# Refining an antibody against a bacterial HPr protein

The target is an HPr family phosphocarrier protein from bacteria.

Target sequence: MEHITESVLIQNKFGLHARAASVFVHTAARFSSEIKIGRNGDNDFVNGKSILGVLCMAVSPGNKIIIRAIGKDARVAMDALIELVNNKFGEEE

Starting antibody Fv, with heavy (HC) and light (LC) chains each numbered sequentially: VH: EVQLVQSGAEVKKPGDSLKISCKGSGYSFTKSFIGWVRQKPGKGLEWMGIIFPENSLRRYSPSSLGQVSISVDKSISTAYLQWSSLKASDTAMYYCARVVPPSKTKSNSDIIDYWGQGTLVTVSS VL: QSVLTQPPSVSAAPGQKVTISCSGSNSNIGGVAVSWYQQLPETAPKLLIYEDDGRASGIPDRFSGSKSGTSATLGITGLQTGDEADYYCGTIDIDDAYLVFGTGTKVTVL

The predicted pose of the binder on its target:
Amino acid sequence: MEHITESVLIQNKFGLHARAASVFVHTAARFSSEIKIGRNGDNDFVNGKSILGVLCMAVSPGNKIIIRAIGKDARVAMDALIELVNNKFGEEE
Amino acid sequence: EVQLVQSGAEVKKPGDSLKISCKGSGYSFTKSFIGWVRQKPGKGLEWMGIIFPENSLRRYSPSSLGQVSISVDKSISTAYLQWSSLKASDTAMYYCARVVPPSKTKSNSDIIDYWGQGTLVTVSS
Amino acid sequence: QSVLTQPPSVSAAPGQKVTISCSGSNSNIGGVAVSWYQQLPETAPKLLIYEDDGRASGIPDRFSGSKSGTSATLGITGLQTGDEADYYCGTIDIDDAYLVFGTGTKVTVL
């Protein structure tokens, strides 16, 4: 069982907002691994498959998020989520 | 057995302060959002705000922002709803609610799976 | 601010079927799963339906949920006097980034 933690910069114009949050959650839900997302350290994590949790973090552009993946497909899940964030959630800006 | 037990009914006057409580048991208190729902007499359910106890991440409804304060004490698994100055229009039943993430890959909405019994707050001259 | 619209009341005789609509938009019902809550007289609400069509533990199968487009529906068959209650739909609006309830529907058994 893999435990993977990565940090990634939020670069899209509006940050981790409604559509970006929804796309993140949808992508995370494709994988069997537990996905956690947070700002600052171990106790600031919420369920990355929870749209409420992701929305409540209200992460602005220029801030890093921490993604934690735990499970059999953790590496594949992490790679997909990092690519999604780096591709600005499919947004033009 | 999951339970949310709220503090008792309150009778107050305009201008009074008030702090009501909701104690969670039977689950990992810090791992689920707790929310507060208001129901004015004869009216529907209205969200006031939510808090994630682990890190105090919170969000208020527009009508509640600046009007109430939501907090937790993790050491006793208790959430609070607090007014610094009550108004007559604050007369309502107040419910706490456990909000949990979806359990299945096709679901993308958090839900309320347990409610407290309610705290009636009456504010009158 | 988003609004989920329900009829104020519905009524039917015992044994009949009622349906309760919940109308929203693409930013809520159209893209986010819907739950239904039952509030019996003078009691706290309880979860009835989750994830659009899943029944909560202990809820009989005469309660059903469905969704089409931006509208959700709660169905109650075999109506009983114990079903007299207020019913609320609920979901998340992703544009408001927050939870929302429907306006509520009172079910009366004639």
């Amino acid at each position: 069982m893999e435990h993977i933690t990565e940090s990634v910069l939020i670069q899209n114009k509006f940050g981790l907002h409604a559509r970006a949050a929804s796309v993140f959650v949808h992508t995370a839900a494709r994988f069997s691994s537990e996905i956690k997302i947070g700002r600052n350290g171990d106790n600031d994590f919420v369920n990355g498959k929870s749209i409420l949790g992701v929305l409540c973090m209200a992460v602005s552009p220029g801030n890093k998020i921490i993604i934690r993946a735990i499970g059999k497909d953790a590496r594949v899940a992490m790679d997909a989520l990092i690519e999604l964030v780096n591709n600005k959630f499919g947004e033009e800006e | 057995e999951v339970q949310l037990v709220q503090s008792g009914a309150e009778v107050k006057k305009p201008g009074d302060s008030l702090k009501i409580s909701c104690k969670g048991s039977g689950y990992s208190f810090t791992k689920s959002f707790i929310g507060w729902v208001r129901q004015k007499p004869g009216k529907g359910l209205e969200w006031m705000g939510i808090i994630f106890p682990e890190n105090s991440l919170r969000r208020y409804s527009p009508s509640s922002l600046g009007q109430v304060s939501i907090s937790v004490d993790k050491s006793i698994s208790t959430a609070y709803l607090q007014w610094s100055s009550l108004k007559a229009s604050d007369t309502a039943m107040y419910y706490c609610a456990r909000v949990v993430p979806p359990s299945k890959t096709k679901s993308n909405s958090d839900i309320i799976d347990y409610w407290g019994q309610g705290t009636l707050v009456t504010v009158s001259s | 601010q988003s609004v989920l619209t329900q009829p104020p009341s519905v009524s039917a005789a015992p044994g009949q079927k009622v349906t309760i609509s919940c109308s929203g938009s693409n930013s809520n019902i159209g893209g986010v799963a819907v739950s239904w809550y039952q509030q019996l007289p003078e009691t706290a609400p309880k979860l009835l339906i989750y994830e659009d069509d899943g029944r909560a533990s202990g809820i009989p199968d005469r309660f059903s949920g469905s969704k089409s487009g931006t509208s959700a529906t709660l169905g109650i068959t075999g109506l009983q006097t114990g079903d007299e209650a207020d019913y609320y739909c609920g979901t998340i609006d992703i544009d408001d980034a927050y939870l929302v309830f429907g306006t509520g529907t009172k079910v009366t058994v004639l």

All structures and binding effects here are estimates from a structure prediction model, not measurements.

## 1. HC E54M

HC Glu54, in CDR-H2, has no steady contact with the target. Swapping it for methionine leaves predicted affinity about level, so the starting design remains the parent. Methionine packs against target Asp44, but this contact apparently adds little.

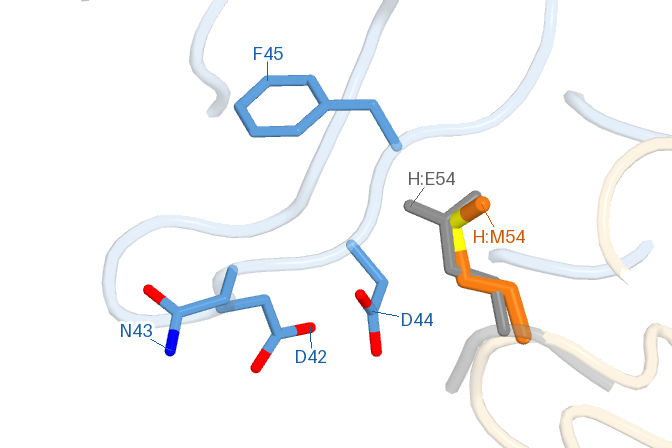
HC E54M near target Asp42, Asn43, Asp44 and Phe45, with the old side chain gray, the new one orange and the target blue. Throughout, dashed lines are the polar contacts of just the one model drawn; the description keeps to bonds found in a majority of the models.

## 2. HC F52V, E54T, P101Q and D110W

HC Phe52 rests on target Val46, and HC Glu54 is free. In CDR-H3, HC Pro101 meets target Asn47, while HC Asp110 hydrogen-bonds to target Ser50 and the Leu52 backbone.

The predicted effect is negative, and the parent stays. HC Val52 reaches target Cys56, but the other new side chains only graze the target. Losing the aspartate's hydrogen bonds is a plausible cause, though the swaps cannot be separated.

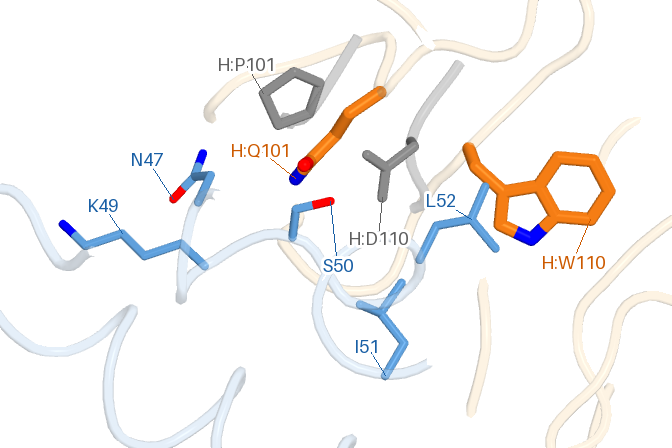
HC D110W and P101Q beside target Asn47, Lys49, Ser50, Ile51 and Leu52.

## 3. HC R59K and LC D95T

HC Arg59 lies against target Cys56, and LC Asp95 brushes target Ala18. The pair of swaps makes no real difference to predicted binding and is not kept. Each new residue repeats the old contact, which suggests that neither original side chain is essential.

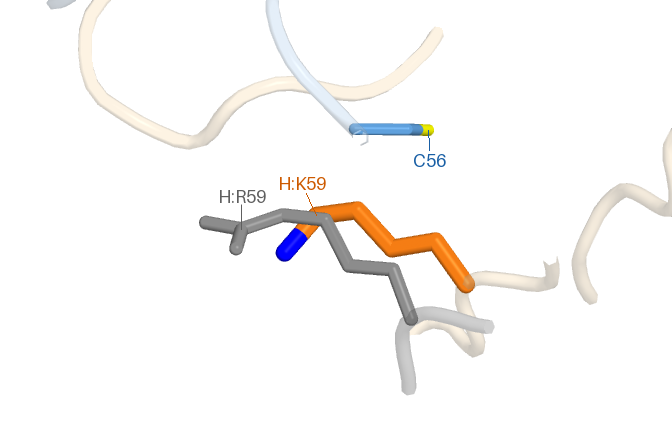
HC R59K next to target Cys56.

## 4. LC L99E

LC Leu99, in CDR-L3, packs against target Leu52. With glutamate here, the antibody is less likely to bind, by the model, and the swap is dropped. Glutamate still touches that leucine, but burying a carboxylate against hydrocarbon probably costs hydration without offering a polar partner.

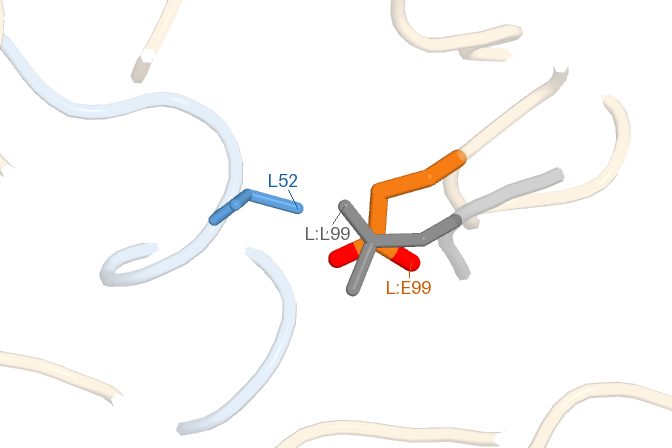
LC L99E next to target Leu52.

## 5. HC R59Q

This swap removes the charge from HC Arg59, the neighbor of target Cys56. Predicted affinity holds roughly steady, and the parent is retained. The antibody shifts, leaving glutamine in faint contact with target Ala18 and Leu55. CDR-H2 loses contacts at target Val46 and Asp44 and gains others at Leu55 and Cys56, perhaps an even trade.

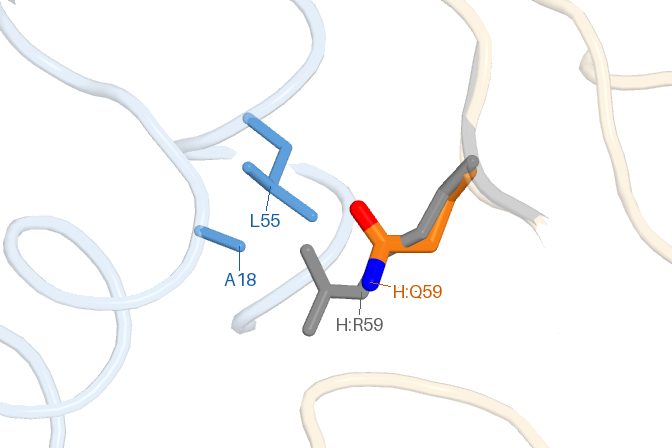
HC R59Q near target Ala18 and Leu55, with the old binder overlaid on the new pose.

## 6. HC P101T

HC Pro101 touches target Asn47, but its side chain cannot hydrogen-bond. Threonine is predicted to stabilize the complex, and this design becomes the parent.

HC Thr101 packs on target Ser50 and hydrogen-bonds to it, while HC Asp110 adds a bond to the target's Ile51 backbone. That extra bond also appears in design 1 without benefit, so threonine's own fit to this polar loop is the likelier explanation.

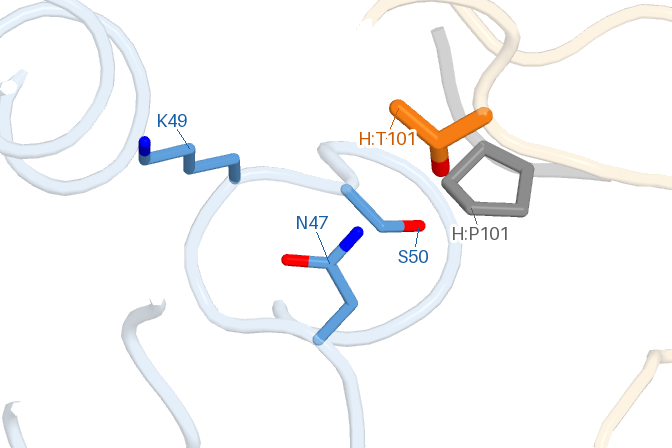
HC P101T beside target Asn47, Lys49 and Ser50.

## 7. HC E54R and D110I

In the new parent, HC Glu54 sits against target Asp44, which has the same charge. HC Asp110 bonds to target Ser50 and the backbone of Ile51 and Leu52.

Predicted affinity falls sharply, and both swaps are discarded. Arginine forms a salt bridge with target Asp44, but isoleucine retains only packing on target Leu52. Target Ser50 leads into a helix, whose first backbone NH groups are natural partners for a carboxylate. Losing that arrangement probably outweighs the salt bridge.

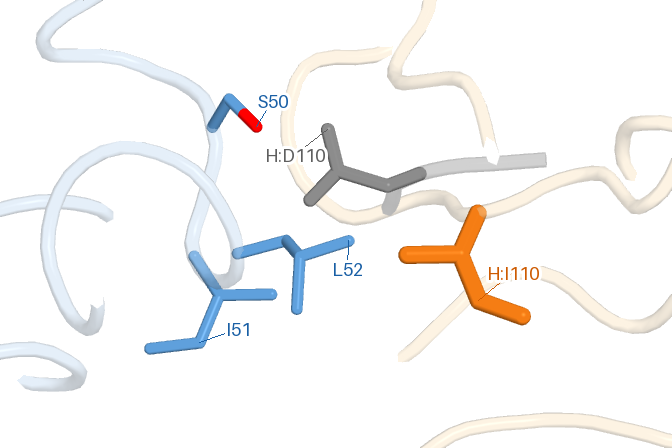
HC D110I beside target Ser50, Ile51 and Leu52.

## 8. HC L57V, R59Y, S107A and LC I92P

HC Leu57 and Arg59 both contact target Cys56, and HC Ser107 grazes target Ala29 and Lys49. LC Ile92 covers target Ile51 and Leu52.

This design is much less likely to bind, by the model, so the parent stands. The pose moves: HC Val57 meets target Ala58, HC Tyr59 meets Leu55, and HC Ala107 meets Ala29. LC Pro92 has no steady contact, and HC Asp110 loses part of its hold. Weakened central contacts may explain the drop, but no single swap can be blamed.

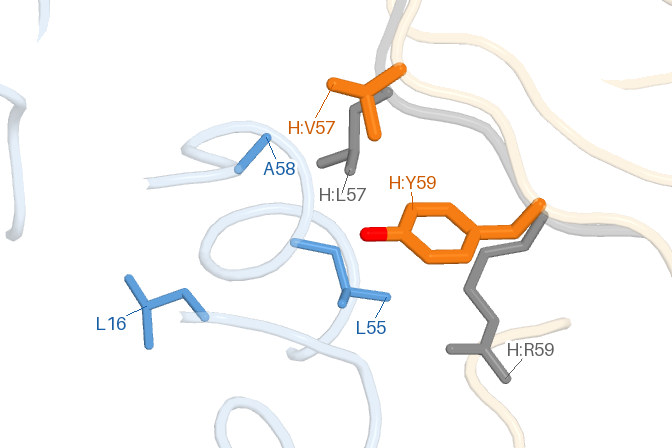
HC L57V and R59Y near target Leu16, Leu55 and Ala58, with the old binder overlaid on the new pose.

## 9. HC R58K, S107H and LC I94L, Y98Q

HC Arg58 and LC Tyr98 make no steady contacts, and HC Ser107 only skims the target. LC Ile94 packs on target Ala18, Ser22 and Ile51.

Predicted affinity rises, and all four swaps pass into the parent. LC Leu94 keeps target Ala18 and Ser22, LC Gln98 brushes target Leu52, and neither new HC residue engages. The like-charge approach of HC Glu54 to target Asp44 disappears, which may help, but the contacts do not clearly explain the gain.

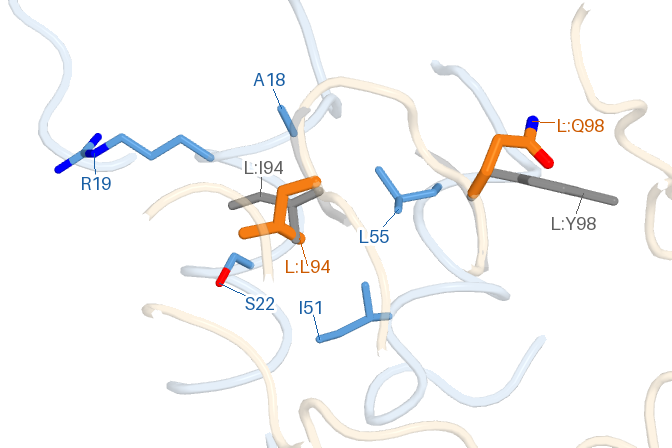
LC I94L and Y98Q near target Ala18, Arg19, Ser22, Ile51 and Leu55.

## 10. HC F33L, F52V, T101Y and LC L94F

HC Phe33 rests on target Gly53, and HC Phe52 on target Val46. HC Thr101 now only grazes the target's Asn47–Ser50 stretch, while LC Leu94 contacts target Ala18 and Ser22.

The predicted effect is neutral, and nothing carries forward. HC Leu33 reaches target Leu52, HC Val52 touches Val46 and Cys56, and HC Tyr101 meets Lys49. LC Phe94 spans target Ser22, His26 and Ile51. These positions may tolerate different shapes, or gains and losses may cancel.

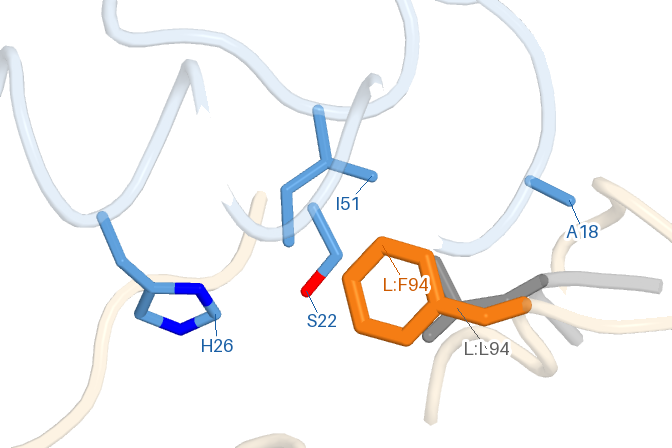
LC L94F among target Ala18, Ser22, His26 and Ile51.

## 11. LC A97W

The methyl group of LC Ala97 packs on target Leu55. Tryptophan is predicted to destabilize the complex severely and is rejected. It keeps that contact and adds target His17, so lost contact here is not the explanation. The large ring may simply be hard to accommodate where alanine fits.

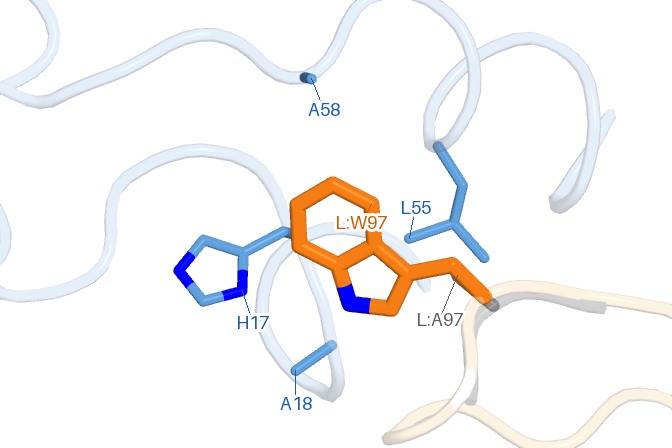
LC A97W near target His17, Ala18, Leu55 and Ala58.

## 12. HC H107R

HC His107, in CDR-H3, has no steady partner on the target. Arginine leaves the predicted likelihood of binding about the same, and histidine stays. The new side chain finds no partner either, consistent with a position outside the interface.

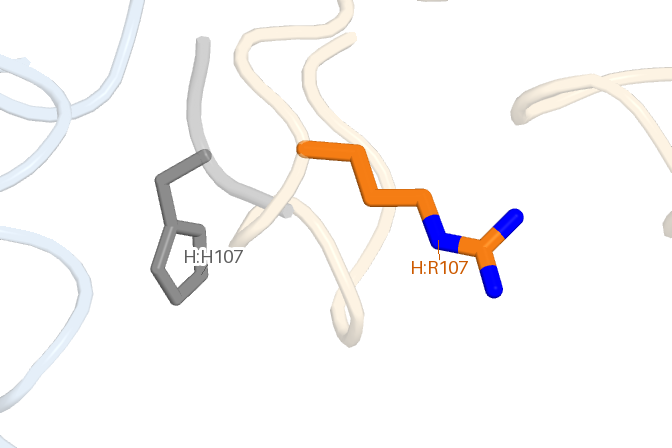
HC H107R, with the old binder overlaid on the new pose and no target residue close enough to draw.

## 13. HC L57K

HC Leu57 packs against target Cys56. With lysine in its place, predicted affinity falls, so leucine remains. Lysine gives up that packing for a salt bridge to target Asp42. Surface ion pairs compete with water, and this one probably cannot repay the lost nonpolar contact.

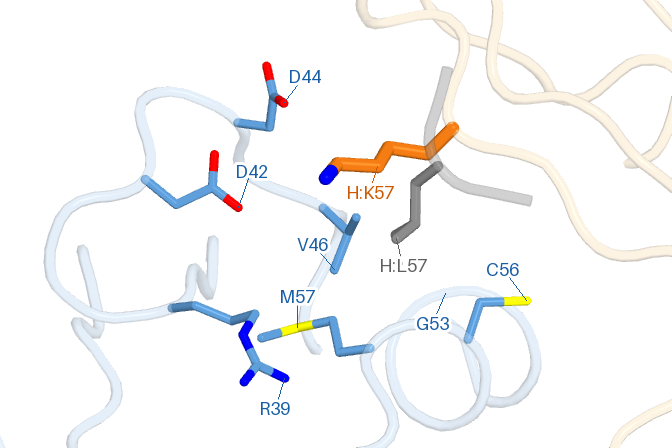
HC L57K near target Arg39, Asp42, Asp44, Cys56 and Met57.

## 14. HC L57F and K104R

HC Leu57 again starts on target Cys56, while HC Lys104 brushes target Ala29. The predicted effect is negative, and neither swap is kept. Phenylalanine preserves the cysteine contact, and arginine makes no steady one. Leucine's shape may matter as well as its hydrophobicity, although K104R could also be responsible.

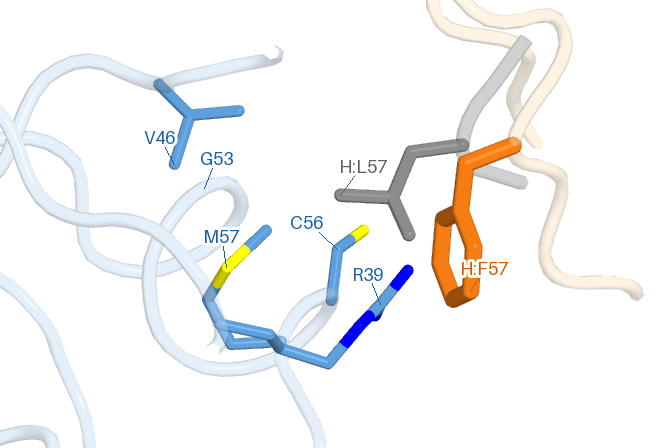
HC L57F near target Arg39, Val46, Gly53, Cys56 and Met57.

## 15. HC R59Q, N108E and LC V32N, L94G

HC Arg59 contacts target Cys56, and HC Asn108 grazes target Val25, Lys49 and Ile51. LC Val32 packs on target Ile51, and LC Leu94 on target Ala18 and Ser22.

By the model, binding becomes far less likely, and the parent is unchanged. Yet every new residue forms a hydrogen bond: HC Gln59 to the target's Leu55 backbone, HC Glu108 to its Ile51 backbone, LC Asn32 to His26, and the LC Gly94 backbone to Ser22. R59Q alone is neutral in an earlier parent, so suspicion falls on the lost LC hydrophobic packing or the charge placed against target Val25 and Ile51.

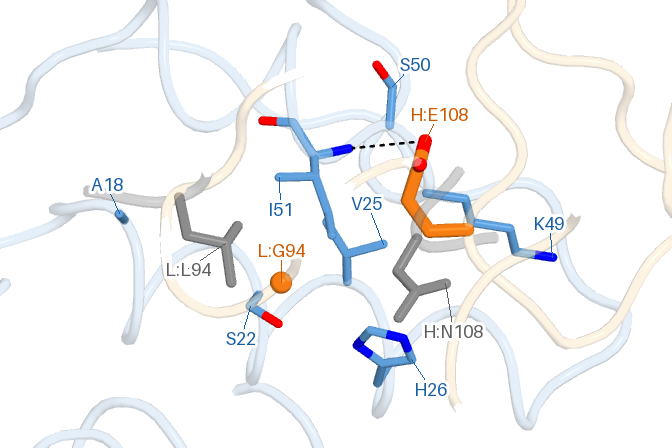
HC N108E and LC L94G near target Ala18, Ser22, Val25, Lys49 and Ile51.

## 16. HC N55R and LC I92F

HC Asn55 lies against target Asp44, and LC Ile92 against target Ile51 and Leu52. Together the swaps are predicted to destabilize the complex, and they are set aside.

Arginine makes a salt bridge to target Asp44, and phenylalanine extends to target Leu55. However, LC Ala97 loses target Leu55 and LC Leu94 loses target Ala18, suggesting that the ring crowds its neighbors.

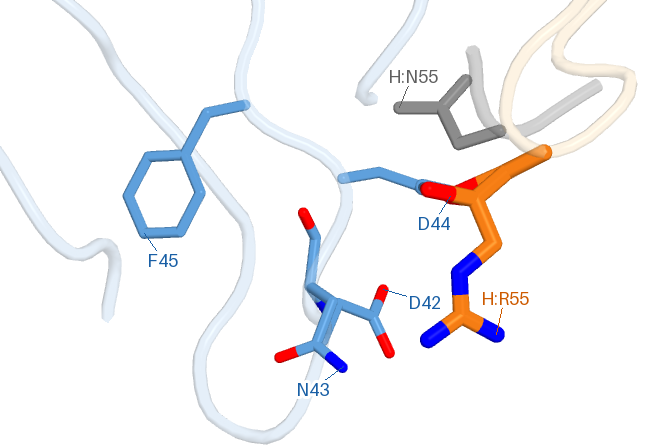
HC N55R beside target Asp42, Asn43, Asp44 and Phe45.

## 17. HC T105G and N108K

In CDR-H3, HC Thr105 has no steady contact, and HC Asn108 lightly touches target Val25, Lys49 and Ile51. The predicted effect is positive, making this the new parent.

Neither new residue holds the target, but HC Thr101 and the HC Pro102 backbone now hydrogen-bond to target Asn47. The benefit is probably indirect, through a better-seated loop, and cannot be assigned to either swap alone.

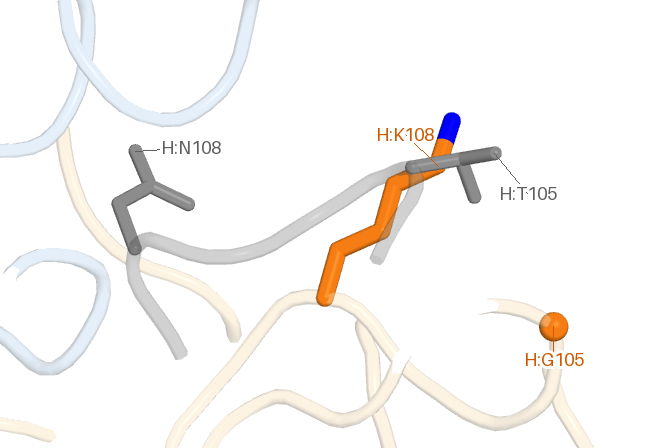
HC N108K and T105G, with the old binder overlaid on the new pose and no target residue close enough to draw.

## 18. HC K106G

HC Lys106 makes no steady target contact. Predicted affinity hardly moves with glycine, so the parent is kept. Glycine also stays clear of the target, and further flexibility here seems to offer nothing.

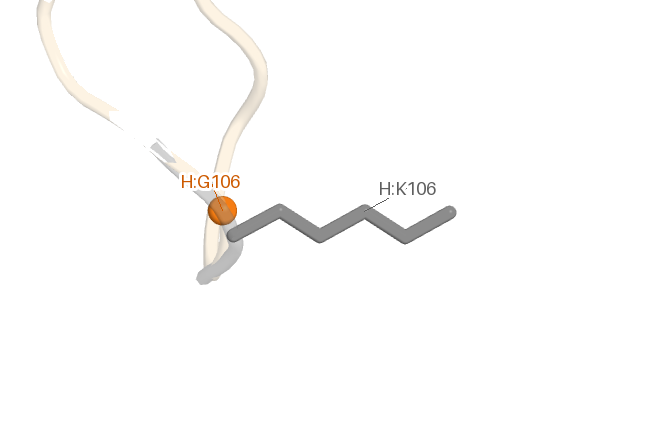
HC K106G, with no target residue close enough to draw.

## What the predictions favor

Design 17 is the best overall, far more likely to bind than the start by the model, and its interface is predicted with confidence. It carries HC R58K, P101T, T105G, S107H and N108K, plus LC I94L and Y98Q.

Final sequence: VH: EVQLVQSGAEVKKPGDSLKISCKGSGYSFTKSFIGWVRQKPGKGLEWMGIIFPENSLKRYSPSSLGQVSISVDKSISTAYLQWSSLKASDTAMYYCARVVTPSKGKHKSDIIDYWGQGTLVTVSS VL: QSVLTQPPSVSAAPGQKVTISCSGSNSNIGGVAVSWYQQLPETAPKLLIYEDDGRASGIPDRFSGSKSGTSATLGITGLQTGDEADYYCGTIDLDDAQLVFGTGTKVTVL

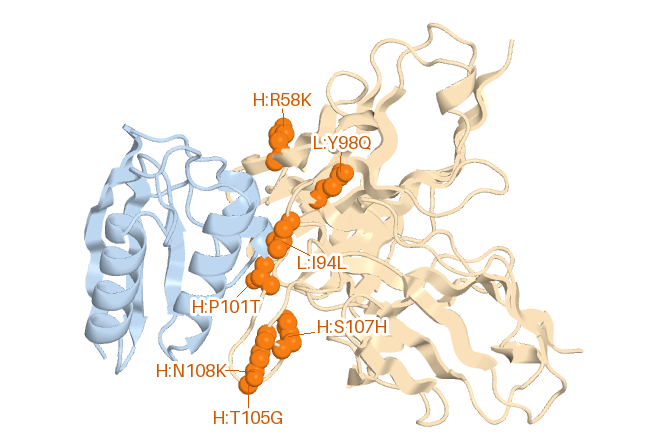
The whole final complex, with the target pale blue, the binder pale orange and side chains that differ from the start as orange spheres.

The predictions favor well-fitted nonpolar side chains over the target's Ile51–Met57 helix. HC Ile50, LC Ile92 and LC Leu99 surround target Leu52, with LC Leu94 on Ile51 and HC Phe33 on Gly53. A small LC Ala97 suits target Leu55, and HC Leu57 covers Cys56 and Met57.

The neighboring loop favors compact polar partners. HC Asp110 engages target Ser50 and the start of the helix, and HC Thr101 and the Pro102 backbone bond to target Asn47. HC Asn55 bonds to the target backbone at Asn43 and Phase-adjacent Phe45, while HC Phe52 packs on Val46. The CDR-H3 tip appears to help indirectly.

The predictions argue against charge at LC 99, a large ring at LC 97 and, from combined swaps only, replacing HC Asp110 or LC Ile92. They also discourage giving up packing or backbone hydrogen bonds for salt bridges to target Asp42 or Asp44.